The starting design was an antibody Fv, made of heavy (HC) and light (LC) chain variable domains, that sat against a largely acidic patch of a DUF7344 domain-containing protein from Halostagnicola. All structures and binding effects described here were computed, and however credible they seem, none was measured.

Target: MSRETAYRLLSKSRRRHLLTLLFELEEESLETLGRKIAARETDESPSDVPERTYTRVVTALIHCHIPYLADYGLVDYDRETRTVTLETAARERFPFQTTEEQFFTSLAD

Starting design: VH: QVQLQESGPGLVAPSQSLSITCTVSGFPLSYYSVNWVRQPPGKGLEWLGMITGSGSTAYNSALKSRLSISKDNSKSQVFLKMNSLHTDDTARYYCARRRYKALYYWGQGTTLTVSS VL: DIVLTQSPASLSASVGETVTITCRASGNINNVLAWYQQKQGKSPQLLVYYASHLADGVPSRFSGSGSGTQYSLKINSLQPEDFGSYYCQHADDYLVTFGGGTKLEIK

Predicted starting complex, target first:
């Protein structure tokens, strides 16, 4: 993956948050990802996130960000389990890009 | 093929420390977590703790003060250490890899007997 | 936090019967529940994940169901190889919790 493509993939905070979670957890349900990302975006606990905000995040994940990342072979979405999994290719691409890895890790804060 | 294999001392005296090694193959430890589970003879499964690919650890709260999990990514080895052993720590010890929020891949386990 | 309560603790049944084992969670676990079979002297083997999905190679006579706090494993048409112990399990991001187990004996 080119450096330019990596910067474009990481240009959206939702994609950064999604990848940060999956790098730590390996896989997670769409619903839990939606709650954790929405919580980070609103500076709330996951249990306190308004349902409207949660729905907006989940909608963007399923229709935009997950398909986009999947097209680059970074994540897989299983419709039956509603689970998003980080692909091995994602881990291989970022370990050799120290700047992107450092940038990605700082976004986990 | 994901494989995990436990190795340990077999027999240890009370009050001593335990070290059990999980050797893995078919996946890199830098990317995937490993979990530890034990089972006393004739009893149920008890989760002990885990270490993530990034090196974060979590432990069973009842045992946390006596447990330490570490790893060597380059050797594909995960280490379970337990201090202040009791006879109640006699069990079969397993390492396992998580998938689907479940422990999908298991080692064969290694038996630890704590006896004087 | 989450406590899993399995019932029954033991069960006897004949080959060909249908049995159901239950697992109750102390709080909503949103279908994040697995079932394992463990035969004497062997490692546990995953049967079901996410409450209802069969693991690779598991016979279709096994099925999982449930939601919220109540979950079940059903074994249709018991075979001799089905006896052993069964465990339910929940996990969050890091922590893993097992039920107390159910021993299934074939008459």
């Amino acid at each position: 993956m080119s450096r330019e493509t990596a910067y474009r993939l990481l240009s959206k905070s939702r994609r950064r948050h999604l990848l940060t979670l999956l790098f730590e957890l390996e896989e997670e349900s769409l619903e839990t990802l939606g709650r954790k990302i929405a919580a980070r975006e609103t500076d709330e606990s996951p249990s306190d996130v308004p349902e409207r905000t949660y729905t907006r995040v989940v909608t963007a994940l399923i229709h935009c960000h997950i398909p986009y990342l999947a097209d680059y072979g970074l994540v897989d979405y299983d419709r039956e389990t509603r689970t998003v999994t980080l692909e091995t290719a994602a881990r291989e691409r970022f370990p050799f890009q120290t700047t992107e890895e450092q940038f990605f890790t700082s976004l986990a804060d | 093929q994901v494989q995990l294999q436990e190795s340990g001392p077999g027999l240890v005296a009370p009050s001593q420390s335990l070290s059990i090694t999980c050797t893995v193959s078919g996946f890199p430890l830098s990317y995937y977590s490993v979990n530890w589970v034990r089972q006393p003879p004739g009893k149920g499964l008890e989760w002990l703790g885990m270490i993530t690919g990034s090196g974060s650890t979590a432990y069973n709260s009842a045992l946390k003060s006596r447990l330490s999990i570490s790893k060597d990514n380059s050797k594909s080895q995960v280490f379970l250490k337990m201090n202040s052993l009791h006879t109640d720590d006699t069990a079969r010890y397993y390492c396992a890899r998580r998938r689907y929020k479940a422990l999908y891949y298991w080692g064969q386990g290694t038996t630890l007997t704590v006896s004087s | 936090d989450i406590v899993l309560t399995q019932s029954p603790a033991s069960l006897s049944a004949s080959v060909g019967e249908t049995v159901t084992i239950t697992c109750r969670a102390s709080g909503n676990i949103n279908n994040v529940l697995a079932w394992y079979q463990q035969k004497q002297g062997k490692s546990p083997q995953l049967l079901v994940y996410y409450a209802s999905h069969l693991a690779d190679g598991v016979p279709s006579r096994f099925s999982g169901s449930g939601s919220g706090t109540q979950y079940s494993l059903k074994i249709n048409s018991l075979q001799p190889e089905d006896f052993g112990s069964y465990y339910c399990q929940h996990a969050d991001d890091y922590l893993v919790t097992f039920g107390g187990g159910t021993k299934l004996e074939i008459k």

Residues are numbered sequentially along each chain, and those without an HC or LC label belong to the target. At the outset, HC S54, HC S56 and LC Y94 hydrogen-bonded to E24, HC S33 to E26, and the backbone of CDR-H3 to E27. HC K101 formed a salt bridge with E28, and LC D93 with K36. On the flanks, HC Y31 rested against R91, and LC Y50 and LC H53 against T81. Each round was compared with the parent, the best design up to that point.

Round 1 combined LC Y50H and LC Y94N, and predicted binding was much weaker. The tyrosine in CDR-L2 had lain against T81 and hydrogen-bonded to T83, while the one in CDR-L3 had covered E24 and L25. The variant could not be placed reliably on the target. The smaller side chains may have offered too little surface, though their effects could not be separated.

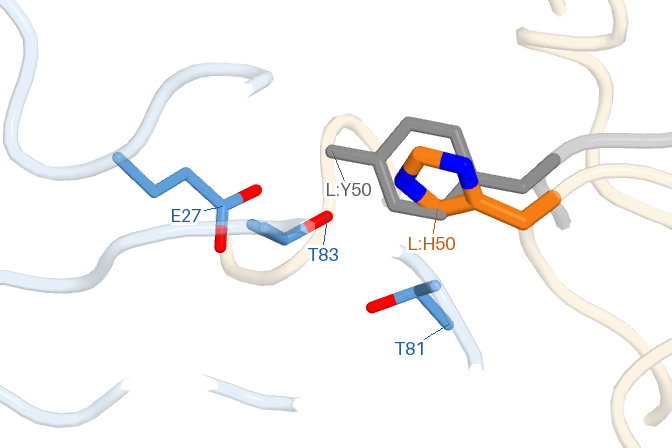
LC Y50H beside E27, T81 and T83, with the old side chain in gray, the new one in orange and target residues in blue. The close-ups each come from a single predicted structure, whose polar contacts are dashed; the discussion ignores those that don't recur across predictions.

In round 2, HC Y100H improved the modelled interface. The tyrosine in CDR-H3 had bonded to E27 only through its backbone. Histidine kept that bond and added another, probably because its ring can donate a hydrogen bond to a nearby carboxylate. LC Y50 also gained a bond to E27, although HC K101 lost its own and HC Y32 came away from E26. This variant became the parent.

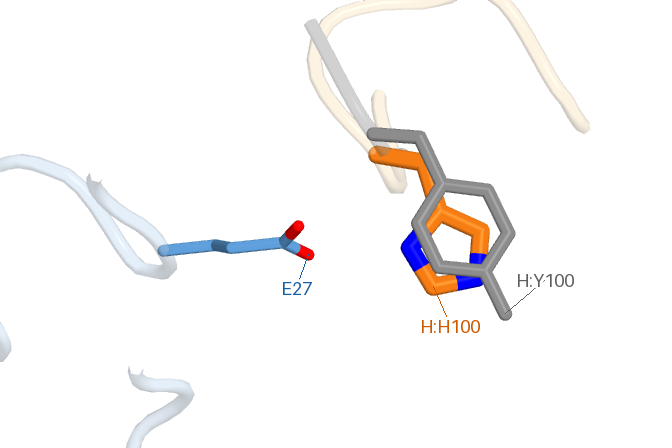
HC Y100H and E27.

Round 3 tested LC H53R in CDR-L2 and gave weaker predicted binding. Arginine preserved the histidine's contact with T81 and added a salt bridge to D78, so the contacts did not account for the decline.

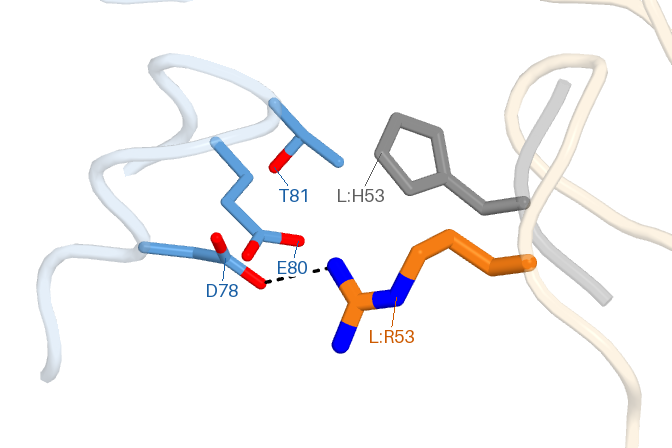
LC H53R with D78, E80 and T81.

With HC S30A and LC Y50K in round 4, the modelled interface deteriorated. HC S30 in CDR-H1 had no stable contact, and alanine only grazed R91. Lysine stayed in touch with T81 and T83 and formed a salt bridge with E27, but HC H100 lost its added bond to that glutamate. The charge may have been a poor exchange for the tyrosine ring's packing.

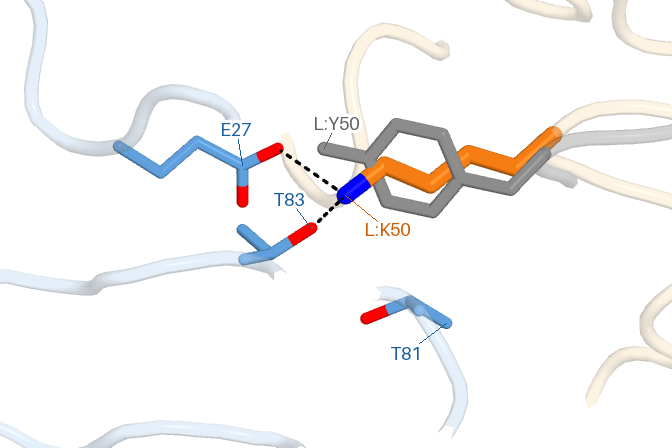
LC Y50K with E27, T81 and T83.

Round 5 introduced LC D93E alone, and predicted binding was far weaker. Like aspartate, the longer glutamate touched L25, paired with K36 and lay near the similarly charged E28. It also packed against K36. Nothing in these contacts explained so large a loss.

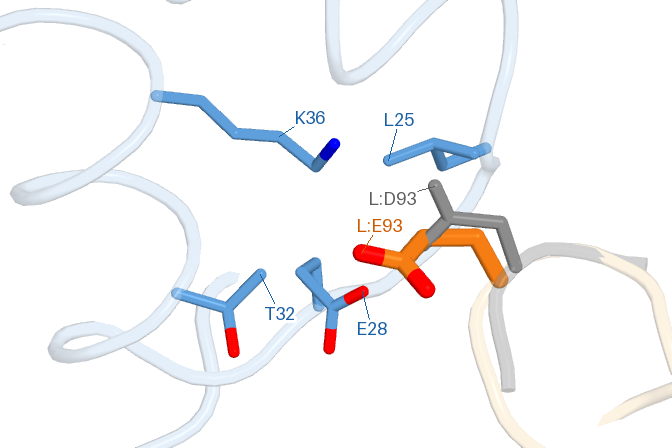
LC D93E among L25, E28, T32 and K36.

Round 6 brought together HC S33N, HC S56Q and LC Y50R, and the modelled interface deteriorated. Asparagine retained only the backbone bond to E26, and glutamine brushed E24 where serine had hydrogen-bonded to it. Arginine formed salt bridges with E27 and D78 and a hydrogen bond to T85. Those gains may have been outweighed by the loss of the serines' short polar contacts.

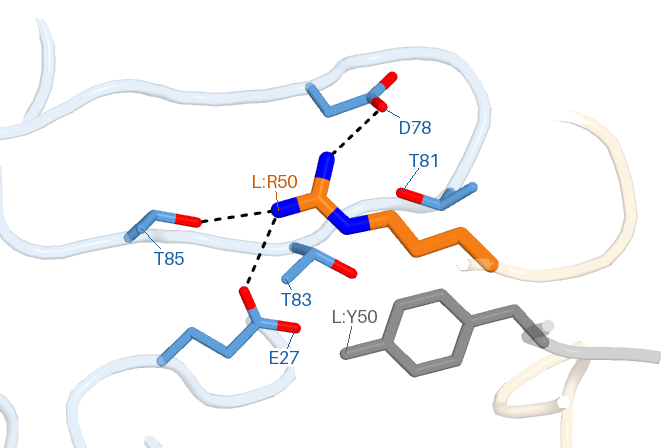
LC Y50R with E27, D78, T81, T83 and T85.

In round 7, HC Y31D, HC T52Y and HC S54L together made predicted binding much weaker. In the parent, HC Y31 lay against R91, while HC T52 and HC S54 in CDR-H2 contacted E24. No dependable binding mode emerged for the variant. An extra negative charge near an acidic surface, or crowding around E24, could have been responsible.

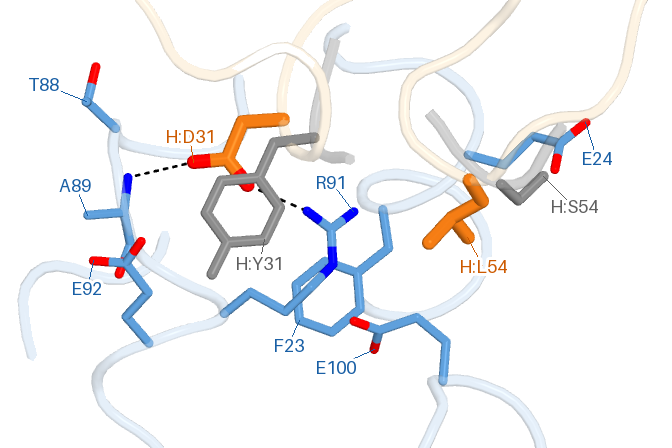
HC Y31D and HC S54L with nearby target residues, including F23, E24, R91 and E100.

Round 8 paired LC Y50G with LC D93Q, and the modelled interface deteriorated sharply. Glycine removed the ring that had spanned E27, T81 and T83, and glutamine removed the charge that had paired with K36. Either loss might explain why the Fv's position on the target became uncertain.

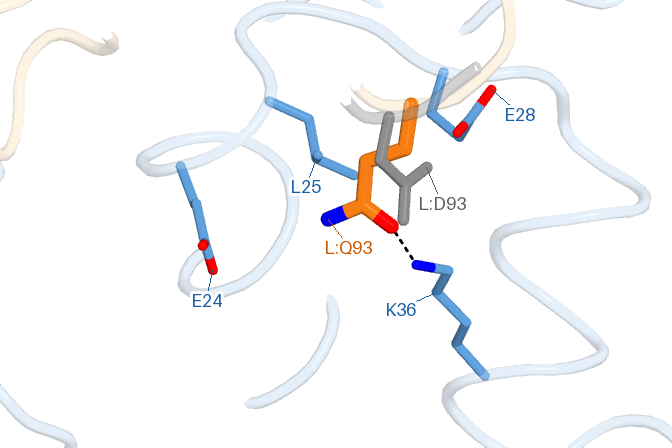
LC D93Q with E24, L25, E28 and K36.

Round 9 combined HC S54L and LC D93E, and predicted binding was stronger. Leucine gave up serine's hydrogen bond to E24 and instead packed against F23, E24 and T98. The glutamate kept the K36 salt bridge and reached T32. HC Y32 returned to E26, while HC H100 lost its added bond to E27. Because LC D93E alone had fared badly in the same parent, the benefit probably came from leucine covering the nonpolar surface around F23. Both mutations were carried forward.

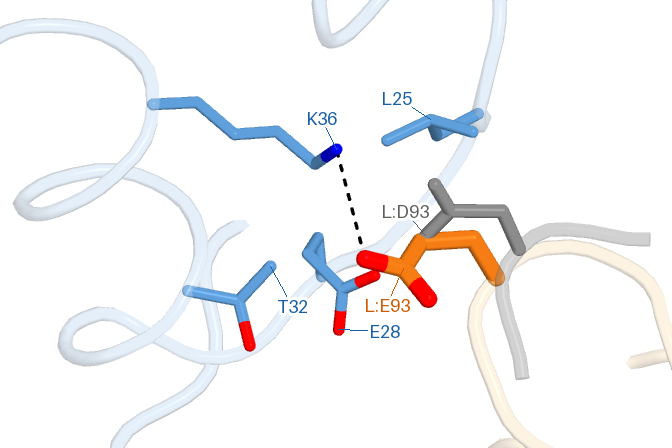
LC D93E with L25, E28, T32 and K36.

HC S30M, HC S33Y and HC T52K followed in round 10, and the modelled interface deteriorated greatly. HC S30 had only skimmed R91, but HC S33 and HC T52 had hydrogen-bonded to E26 and E24, respectively. The variant had no trustworthy placement, perhaps because these closely fitted positions lacked room for larger side chains.

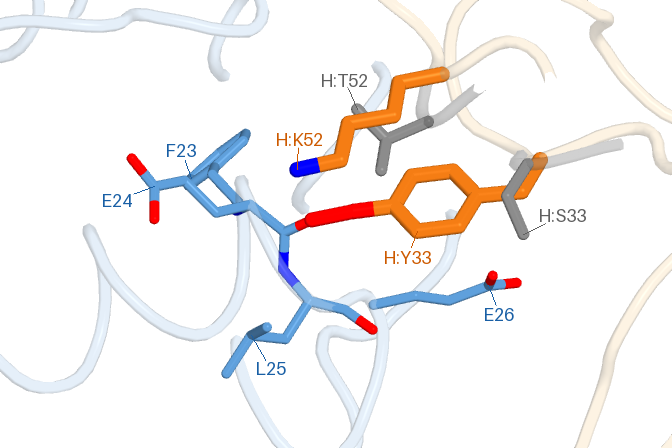
HC S33Y and HC T52K with F23, E24, L25 and E26.

Round 11 made HC Y32L and HC T52S, giving much weaker predicted binding. Leucine still lay against E26. Serine kept the hydrogen bond to E24 but lost threonine's packing there, and nearby HC L54 lost contact with T98. The threonine methyl group may have helped seat CDR-H2, although these modest shifts did not fully explain the drop.

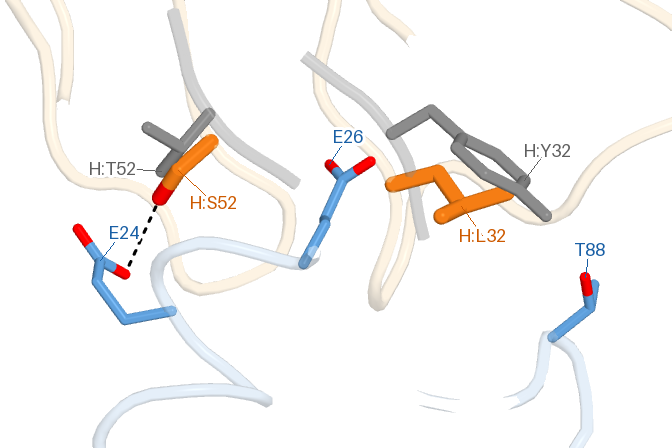
HC Y32L and HC T52S with E24, E26 and T88.

In round 12, LC Y94L weakened predicted binding. Leucine maintained contact with L25 but lost the packing against E24 and, lacking a hydroxyl, the hydrogen bond to it. HC Y32 also left E26. Tyrosine appeared better suited to a spot where nonpolar and acidic side chains adjoin.

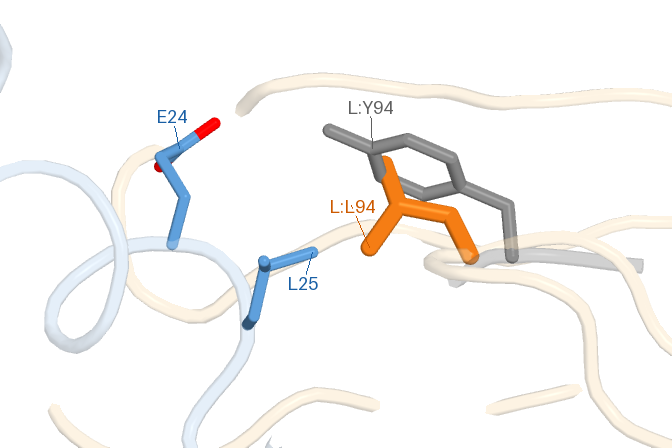
LC Y94L with E24 and L25.

Round 13 joined HC S33Y to HC R98H, and the modelled interface deteriorated severely, leaving no reliable binding mode. HC R98 in CDR-H3 had made only glancing contact with E26, whereas HC S33 had hydrogen-bonded to it. The resemblance to round 10 suggested that tyrosine was too bulky at HC position 33, though it was never tested alone.

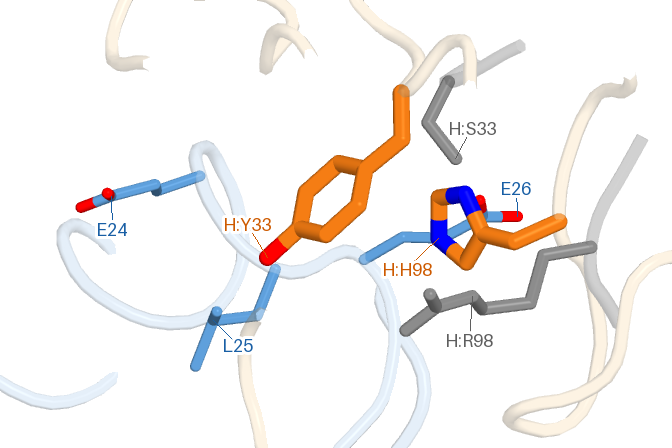
HC S33Y and HC R98H with E24, L25 and E26.

With HC L54Y in round 14, predicted binding was weaker. Tyrosine kept F23 and T98, reached F96 and Q97, and hydrogen-bonded to the Q97 backbone, but no longer touched E24. Its hydroxyl may have drawn the ring away from a more useful position.

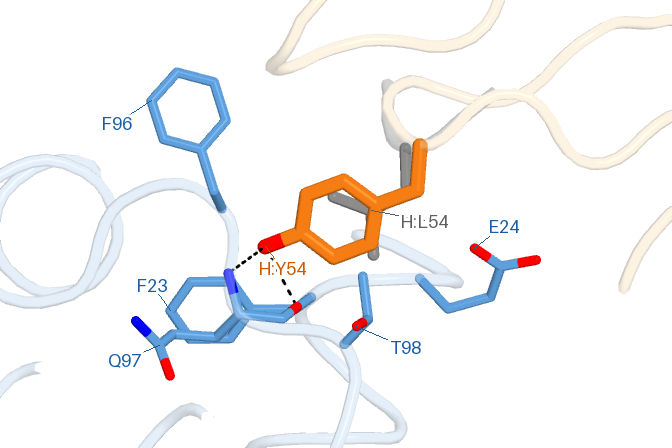
HC L54Y with F23, E24, F96, Q97 and T98.

Round 15 combined HC R98K, the reversion HC H100Y and LC H53R, and the modelled interface deteriorated. Lysine remained marginal to E26, and tyrosine kept the backbone bond to E27. Arginine traded packing on T81 for salt bridges with D78 and E80, while HC L54 lost F23 and T98. As in round 3, extra charge pairing at this edge came with no overall benefit.

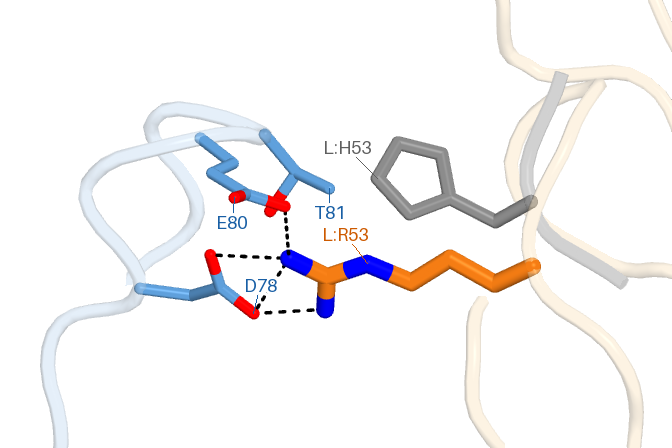
LC H53R with D78, E80 and T81.

In round 16, HC Y32I, HC L54F and HC S56R gave stronger predicted binding. Phenylalanine kept F23 and E24 and exchanged T98 for T20, T99, E100 and E101. Arginine replaced serine's hydrogen bond with salt bridges to E24 and E101. Isoleucine scarcely reached E26, and HC S33 lost its bonds there, but HC R97 formed a salt bridge with it. HC H100 regained its added bond to E27. Broader packing and charge pairing by CDR-H2 offered a likely explanation, though no mutation was isolated. All three were retained.

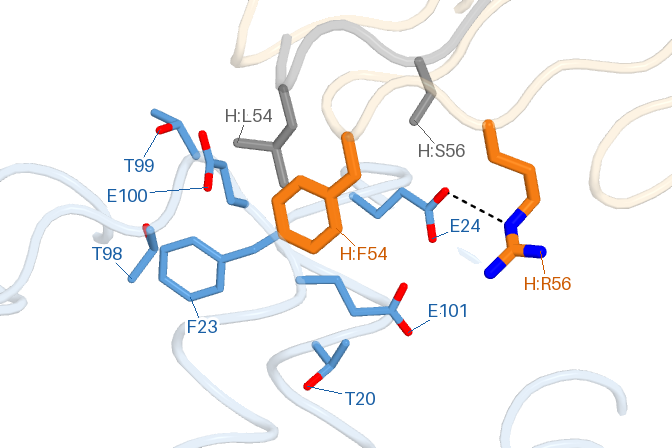
HC L54F and HC S56R with T20, F23, E24 and T98 to E101.

The round 16 design was the best overall, with a confidently modelled interface and far stronger predicted binding than the start. It carried HC Y32I, HC S54F, HC S56R, HC Y100H and LC D93E.

Final design: VH: QVQLQESGPGLVAPSQSLSITCTVSGFPLSYISVNWVRQPPGKGLEWLGMITGFGRTAYNSALKSRLSISKDNSKSQVFLKMNSLHTDDTARYYCARRRHKALYYWGQGTTLTVSS VL: DIVLTQSPASLSASVGETVTITCRASGNINNVLAWYQQKQGKSPQLLVYYASHLADGVPSRFSGSGSGTQYSLKINSLQPEDFGSYYCQHADEYLVTFGGGTKLEIK

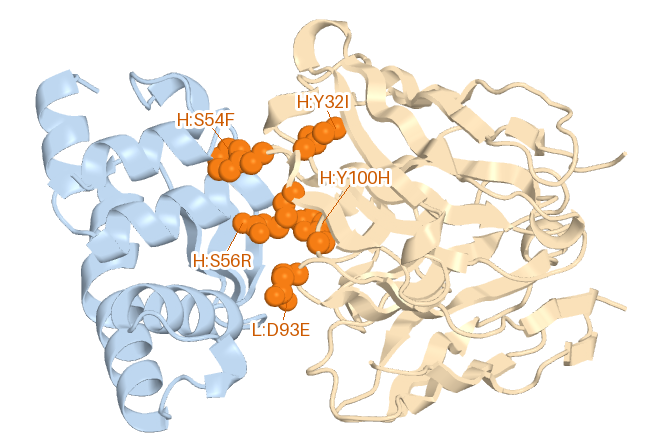
The final complex, with the target in pale blue, the binder in pale orange and side chains that differ from the start as orange spheres.

Taken together, the predictions favored a binder that engaged the acidic stretch from E24 to E28 and covered the helical surface around F23. They favored leucine or phenylalanine at HC 54, over serine or tyrosine, with threonine at HC 52 and arginine at HC 56 facing E24. In CDR-H3, the best design offered HC R97 to E26, HC H100 to E27 and HC K101 to E28. It kept tyrosines at HC 31, LC 50 and LC 94 against R91, T81 and L25, respectively, and an acid at LC 93 opposite K36, although glutamate there succeeded only alongside the change at HC 54.

The predictions disfavored arginine at LC 53 and leucine at LC 94. With less certainty, since these came in combinations, they also disfavored replacing LC Y50 or adding bulk at HC 33 and HC 52. Despite the target's acidity, extra salt bridges did not suffice, and added positive charge was retained only in CDR-H2, where it came with broader packing.